The target is a bacterial response regulatory domain-containing protein.

Target sequence: MAIRVLLADDHEILRDGLSALLGRDKDIHVVGAASNGLEACELAKSLNPDVIVMDVSMPILNGIEATQKIMSEMPDMKIIALTMHREKFYVNGIKASGAKGYLLKDCAFDQLRNAIHTIANGDEYFENSLAVKV

Starting binder sequence: SIEIVKKELKKIIKEFARFIRNSKDLDSKEEKKEELADFQKRALKYVRKNFPPEERPELRKFINEIFDEEFEKIDQ

The predicted pose of the binder on its target:
Amino acid sequence: MAIRVLLADDHEILRDGLSALLGRDKDIHVVGAASNGLEACELAKSLNPDVIVMDVSMPILNGIEATQKIMSEMPDMKIIALTMHREKFYVNGIKASGAKGYLLKDCAFDQLRNAIHTIANGDEYFENSLAVKV
Amino acid sequence: SIEIVKKELKKIIKEFARFIRNSKDLDSKEEKKEELADFQKRALKYVRKNFPPEERPELRKFINEIFDEEFEKIDQ
């Protein structure tokens, strides 16, 4: 059975391109796309995806806030945060929101594809490139 | 303004092109070019969908110039 993915990013062109690239993997099916955090929450409920790829920097309701709201209502939901920020503060906020994974927005496509599979399988995906290293 | 739109499009296109260029799953220059060409078609469709006809030629020229640069990077 294909992994059902919801994309949440405020840039239509990026959502469209990512949907097409993810469609190369026959085990991934993008079932919806949200343009802001509030829409992401609404579509999470209506579509009940296996994995949400959540842009942190969305308007109206940002991706951290949307993650918190989704996790409060759907505690089993699996969310990958997609961020431009490497800072410990953002990474810790992402983890505290209940997200199961995080990726930098400039990652390679194979990293995103692998993260989706990892999280769908019940594992976490947090890069060791986090600024929290001692 | 159209200059703000251009700035955002350039950022998005360059980020997505890097996403393709750095991929190990796309293991040939030809596969990377095919995916970038597909994204270019989607970018042109976005312009057609979201902007009035009088703005489209300038935006198309701008994004095609960016894509030309990104195609060259794949060949390097």

Every structure and binding outcome here is a computed prediction, with no laboratory measurement behind it.

## Trial 1: Arg18Asp/Phe39Leu

Arg18Asp/Phe39Leu is predicted to diminish binding sharply, so the starting design remains the incumbent. In that design, the binder's Arg18, on helix 1, grazes the target's Asp106, while Phe39, on helix 2, rests against the target's Ile13 and Gly17. The variant yields no reliable bound structure. An aspartate may repel Asp106, and leucine may cover less surface than the ring, but the two effects cannot be separated.

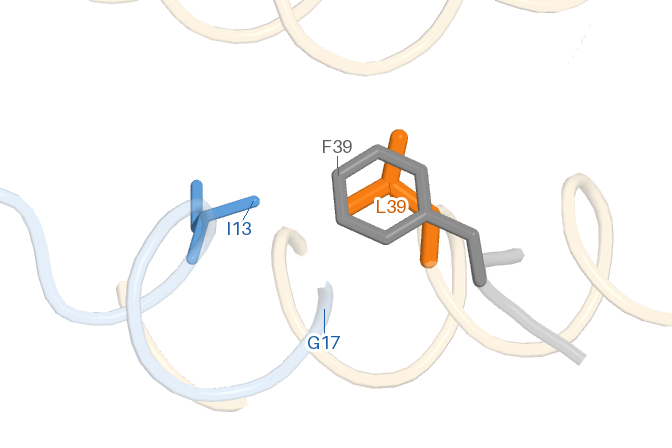
Phe39Leu beside the target's Ile13 and Gly17, with the old side chain gray, the new one orange and target residues blue. Only one of the repeated predictions is pictured each time, with dashes for its possible hydrogen bonds; the text follows the consensus of the predictions, so the two can differ.

## Trial 2: Ala43Leu

Ala43Leu makes a poorer predicted binder. Both alanine and leucine at this helix 2 position touch the target's Ile13, so the extra bulk finds no new partner. Farther along the helix, the binder's Lys49 loses its salt bridge to the target's Glu12. The larger side chain may nudge the helix out of place.

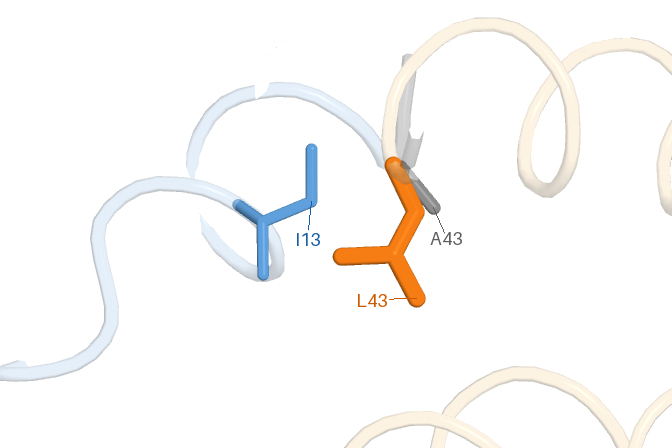
Ala43Leu next to the target's Ile13.

## Trial 3: Lys24Ser

With Lys24Ser, predicted binding is weaker. This binder residue lies in the loop after helix 1 and hydrogen-bonds through its backbone to the target's Asp110. Serine keeps that bond and adds another to the same aspartate, so the contacts do not explain the decline.

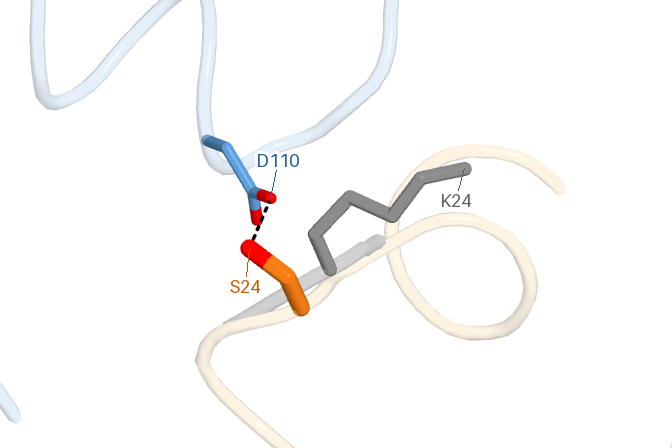
Lys24Ser and the target's Asp110.

## Trial 4: Glu31His/Phe39Asp

Glu31His/Phe39Asp is predicted to diminish binding. On the binder's helix 2, histidine gives up Glu31's salt bridge to the target's Arg24 and finds no lasting replacement. Asp39 only brushes the target's Ile13, where phenylalanine covered both Ile13 and Gly17, and a carboxylate is probably ill suited to that nonpolar patch.

The binder's Ser23 and Asp25 gain hydrogen bonds to the target's Asp110. However, its Phe16 loses the target's Leu18, its Phe19 loses Leu21, and its Arg42 no longer forms a salt bridge with Asp16. Either change could be responsible.

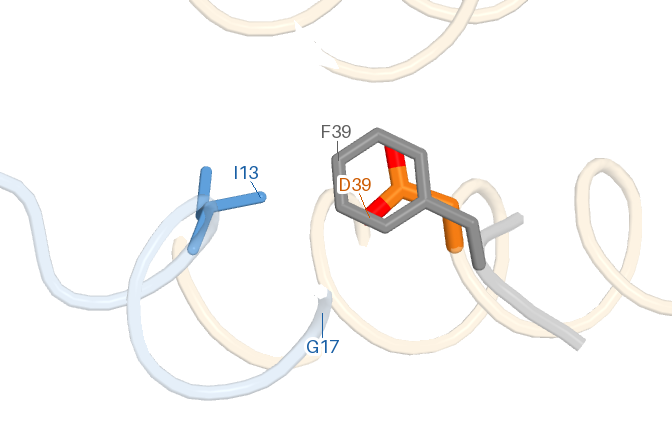
Phe39Asp with the target's Ile13 and Gly17.

## Trial 5: Leu9Lys

The Leu9Lys variant is a poorer predicted binder. On helix 1, Leu9 only skims the target's Ile13, and lysine makes similarly faint contact with His11. The losses appear elsewhere: the binder's Ile12 leaves the target's Ile13, and its Phe19 loses a backbone hydrogen bond to the target's Phe109. Leucine may help seat the helix despite contributing little contact itself.

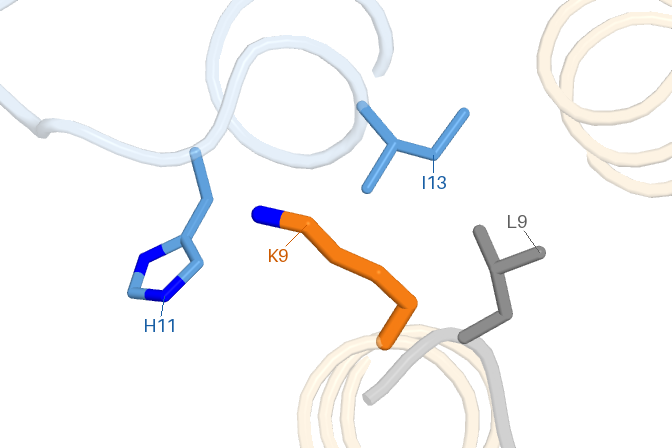
Leu9Lys near the target's His11 and Ile13.

## Trial 6: Phe16Leu

Predicted binding is far weaker with Phe16Leu. From helix 1, the binder's Phe16 lies against the target's Leu14, Gly17, Leu18 and Leu21, a hydrophobic stretch of helix. With leucine, the complex cannot be modelled with confidence. Glycine's lack of a side chain leaves room for a flat ring, and leucine probably fills that space too poorly.

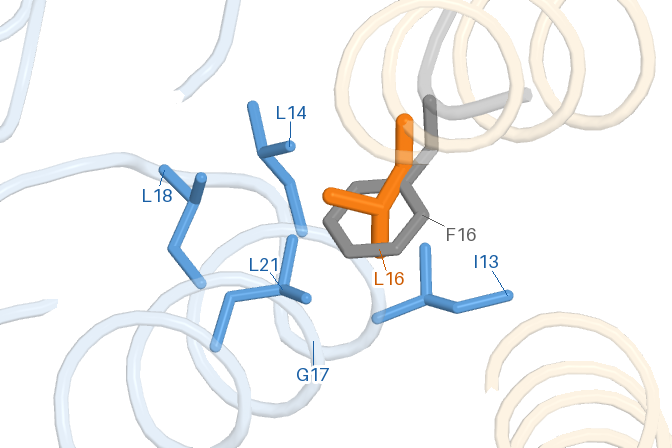
Phe16Leu among the target's Ile13, Leu14, Gly17, Leu18 and Leu21.

## Trial 7: Lys11Val/Glu35Phe

Lys11Val/Glu35Phe is predicted to diminish binding. On the binder's helix 1, valine drops Lys11's marginal contact with the target's Met84. On helix 2, Phe35 still leans on the target's Leu21 and Arg24, as glutamate did, but cannot form the salt bridge to Arg24. That lost charge pair is a plausible cause, though the valine may contribute.

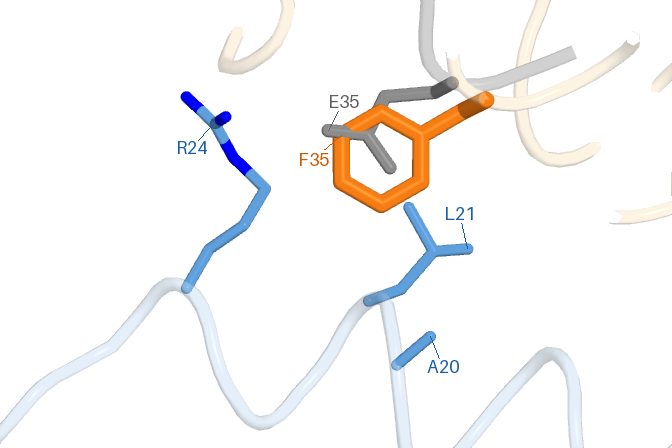
Glu35Phe beside the target's Ala20, Leu21 and Arg24.

## Trial 8: Phe19Tyr

Phe19Tyr gives weaker predicted binding. The binder's Phe19, on helix 1, nestles among the target's Leu18, Leu21, Cys107, Ala108, Phe109 and Leu112. Tyrosine keeps the backbone hydrogen bond to Phe109 and adds a bond to the backbone of the target's Lys105, but loses Leu21, Ala108 and Leu112. The salt bridge from the binder's Arg42 to the target's Asp16 also disappears. Satisfying the hydroxyl seems to cost more in packing than it returns.

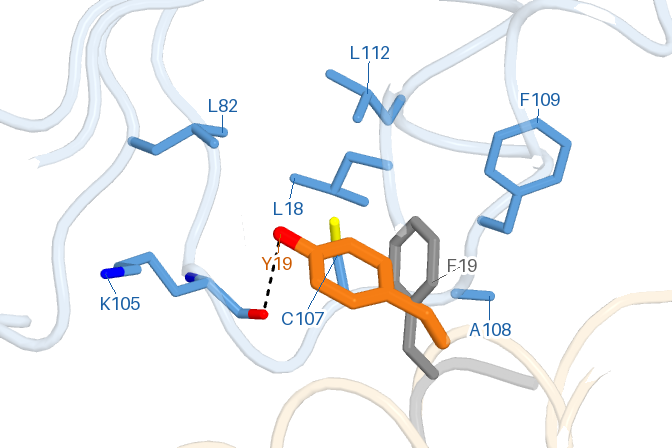
Phe19Tyr amid the target's Leu18, Lys105, Cys107, Ala108, Phe109 and Leu112.

## Trial 9: Ser23Lys

Ser23Lys makes a much poorer predicted binder. Serine sits in the binder's loop, lightly touching the target's Ala108, Phe109 and Asp110. No dependable complex emerges with lysine, even though a positive charge near Asp110 might look attractive. There may simply be too little room for a long side chain.

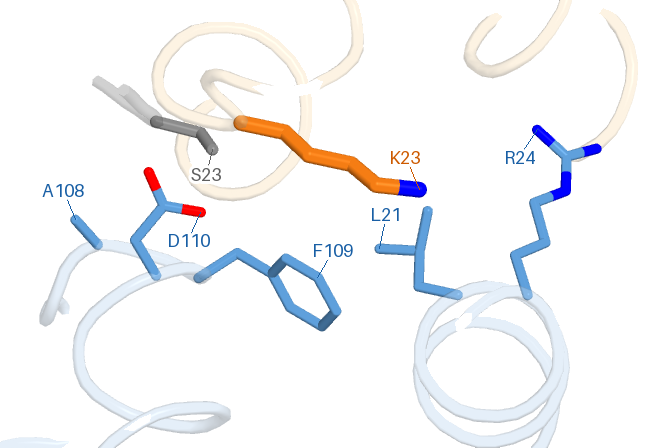
Ser23Lys by the target's Ala108, Phe109 and Asp110.

## Trial 10: Phe19Met/Asn22Ile

Phe19Met/Asn22Ile is predicted to boost binding greatly, and it becomes the incumbent. The binder's Met19 touches the target's Leu18, Cys107 and Leu112, a narrower set than phenylalanine reached, and preserves the backbone hydrogen bond to Phe109. Ile22 meets the target's Ala108 as asparagine did, now with a nonpolar side chain.

Nearby on helix 1, the binder's Glu15 comes to rest on the target's Asp106, and its Arg18 hydrogen-bonds to that residue's backbone. Flexible methionine may let the helix settle closer to this target loop, and isoleucine may suit the alanine better. Neither change is tried alone, so the credit belongs to the pair.

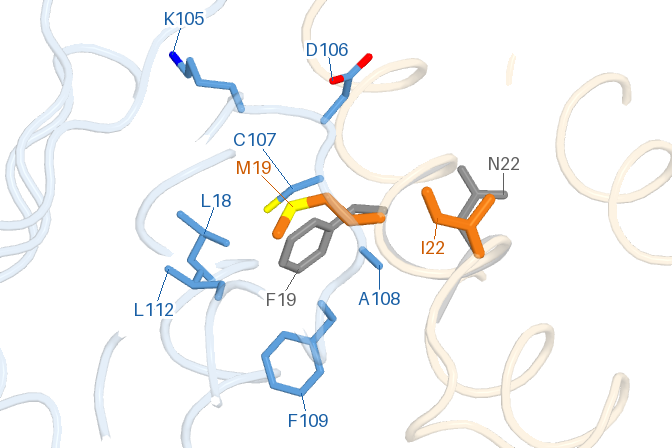
Phe19Met/Asn22Ile with the target's Leu18, Asp106, Cys107, Ala108, Phe109 and Leu112.

## Trial 11: Arg42Gln

Against the new incumbent, Arg42Gln is a poorer predicted binder. Glutamine on helix 2 still touches the target's Asp16, but trades arginine's salt bridge for a hydrogen bond to the backbone of the target's Gly17. The binder's Glu8 gains a hydrogen bond to the target's His11, while its Ala43 loses contact with Ile13. The new bonds apparently do not make up for the lost charge pair and packing.

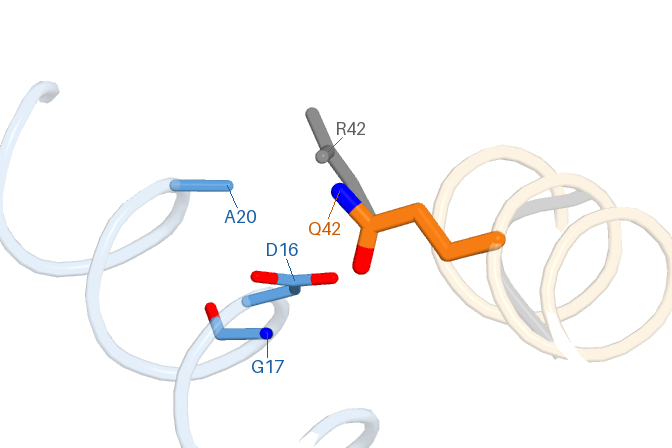
Arg42Gln near the target's Asp16, Gly17 and Ala20.

## Trial 12: Asp25Gln/Lys49Glu

Asp25Gln/Lys49Glu is predicted to diminish binding severely. In the binder's loop, Gln25 stays against the target's Asp110 and bonds to it through the backbone, but the salt bridge to Arg113 is gone. On helix 2, Glu49 replaces a salt bridge to the target's Glu12 with a close approach of like charges.

The binder's Glu8 and Ser23 gain hydrogen bonds to the target's His11 and Asp110, respectively, while its Lys24 stops packing against Asp110. Disrupting charge pairs at both ends of the interface probably explains the drop, though each change's share is unknown.

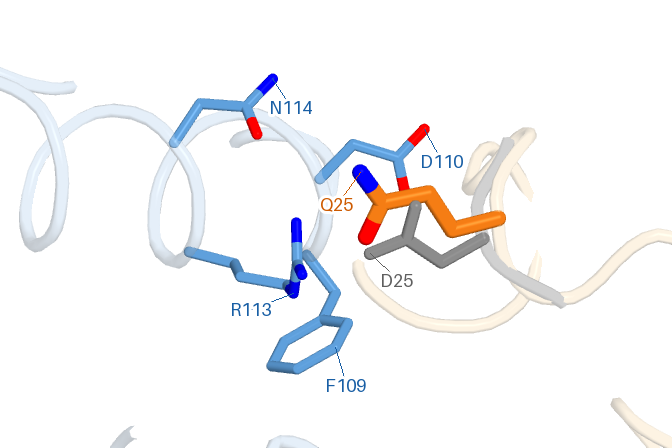
Asp25Gln beside the target's Phe109, Asp110 and Arg113.

## Trial 13: Leu26Phe

Predicted binding is stronger with Leu26Phe, which joins Met19 and Ile22 in the incumbent. Leucine in the binder's loop had only a glancing contact with the target's Arg24, whereas phenylalanine settles against it. Aromatic rings often pair well with arginine's long chain and flat, charged tip. The binder's Ser23 also now packs against the target's Phe109 and hydrogen-bonds to Asp110, including its backbone, suggesting that the whole loop is better seated.

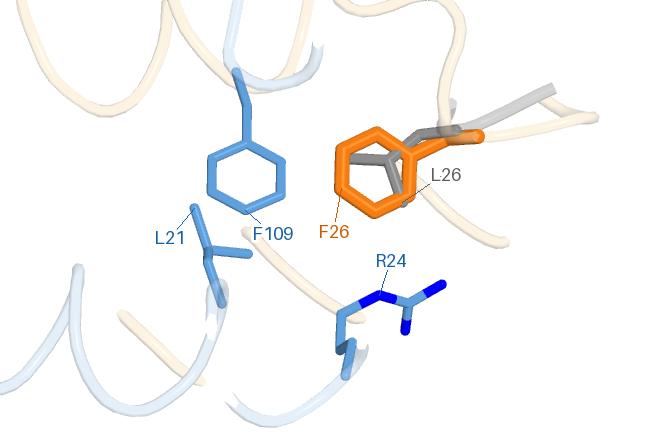
Leu26Phe with the target's Leu21, Arg24 and Phe109.

## Trial 14: Asp25Tyr/Glu35Phe

Asp25Tyr/Glu35Phe yields a poorer predicted binder. The binder's Tyr25 keeps contact with the target's Phe109 and Arg113 and reaches Arg24, but loses Asp110 and the salt bridge to Arg113. Phe35 again retains the packing of glutamate without its salt bridge to the target's Arg24.

The binder's Phe26 gains the target's Leu21, while its Met19 and Lys24 lose packing against Asp106 and Asp110, respectively. A ring beside an arginine seems less useful when it displaces an acidic partner, although neither change is isolated.

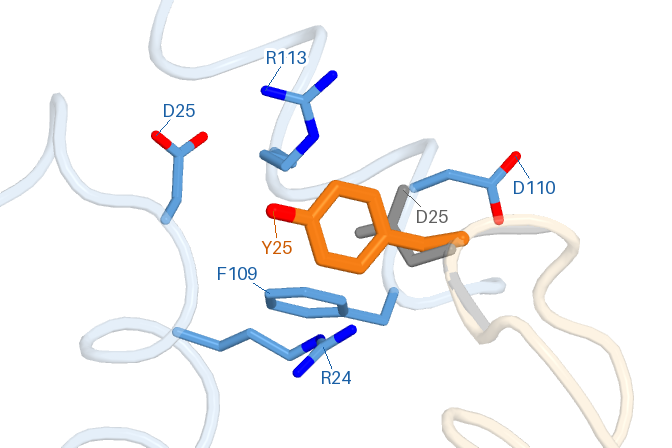
Asp25Tyr near the target's Arg24, Phe109, Asp110 and Arg113.

## Trial 15: Arg18Lys/Lys24Asp

Arg18Lys/Lys24Asp leaves predicted binding essentially unchanged, and the incumbent stays. On the binder's helix 1, Lys18 remains against the target's Asp106, forming a salt bridge in place of arginine's hydrogen bond to the backbone. In the loop, Asp24 keeps its backbone hydrogen bond to the target's Asp110 but loses the packing and brings a like charge close. A gain and a loss may cancel, or both changes may matter little.

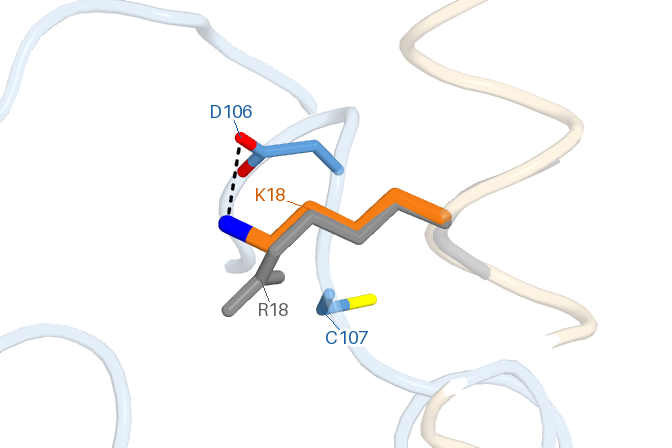
Arg18Lys next to the target's Asp106 and Cys107.

## Trial 16: Phe16Trp

Phe16Trp is predicted to diminish binding. Tryptophan on helix 1 touches the same target residues as phenylalanine: Leu14, Gly17, Leu18 and Leu21. Around it, however, the binder's Met19 loses the target's Leu18, and its Phe26 and Glu35 lose their packing against Arg24. The larger ring may prop the surfaces apart. Since leucine also fares poorly here, the site appears sensitive to size and shape.

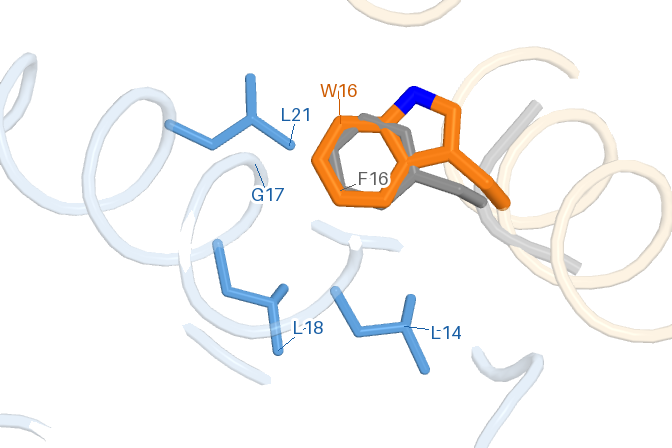
Phe16Trp against the target's Leu14, Gly17, Leu18 and Leu21.

## What the predictions favor

The best design carries Phe19Met/Asn22Ile/Leu26Phe. It is a far better predicted binder than the starting design, and its interface is modelled with confidence.

Final binder sequence: SIEIVKKELKKIIKEFARMIRISKDFDSKEEKKEELADFQKRALKYVRKNFPPEERPELRKFINEIFDEEFEKIDQ

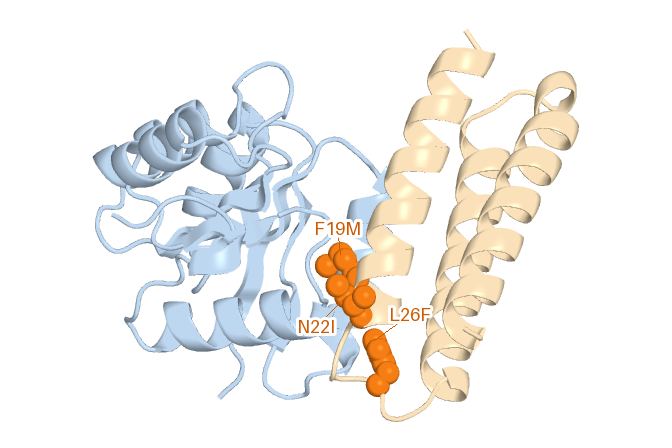
The final complex, with the target pale blue, the binder pale orange and the side chains that differ from the start as orange spheres.

The predictions favor a closely fitted hydrophobic center. The binder's Phe16 covers the target's Leu14, Gly17, Leu18 and Leu21, and outperforms both leucine and tryptophan. Beside it, the binder's Ile12, Phe39 and small Ala43 gather around the target's Ile13. Flexible Met19 and nonpolar Ile22 are favored as a pair against the target's loop from Asp106 to Ala108, with Met19's backbone bonded to Phe109. The binder's own loop does best with a small, polar Ser23 at the target's Asp110 and an aromatic Phe26 on its Arg24.

Around that center, the predictions favor complementary charges: the binder's Asp25 with the target's Arg113, Glu35 with Arg24, Arg42 with Asp16, and Lys49 with Glu12. Only the Arg42 pairing is tested alone, so the case for the others is less direct.

They disfavor extra bulk at binder positions 23 and 43, a tyrosine at 19, and lysine or serine in place of Leu9 or Lys24, respectively. Above all, a new hydrogen bond or aromatic contact tends not to improve predicted binding when it costs existing packing or a salt bridge.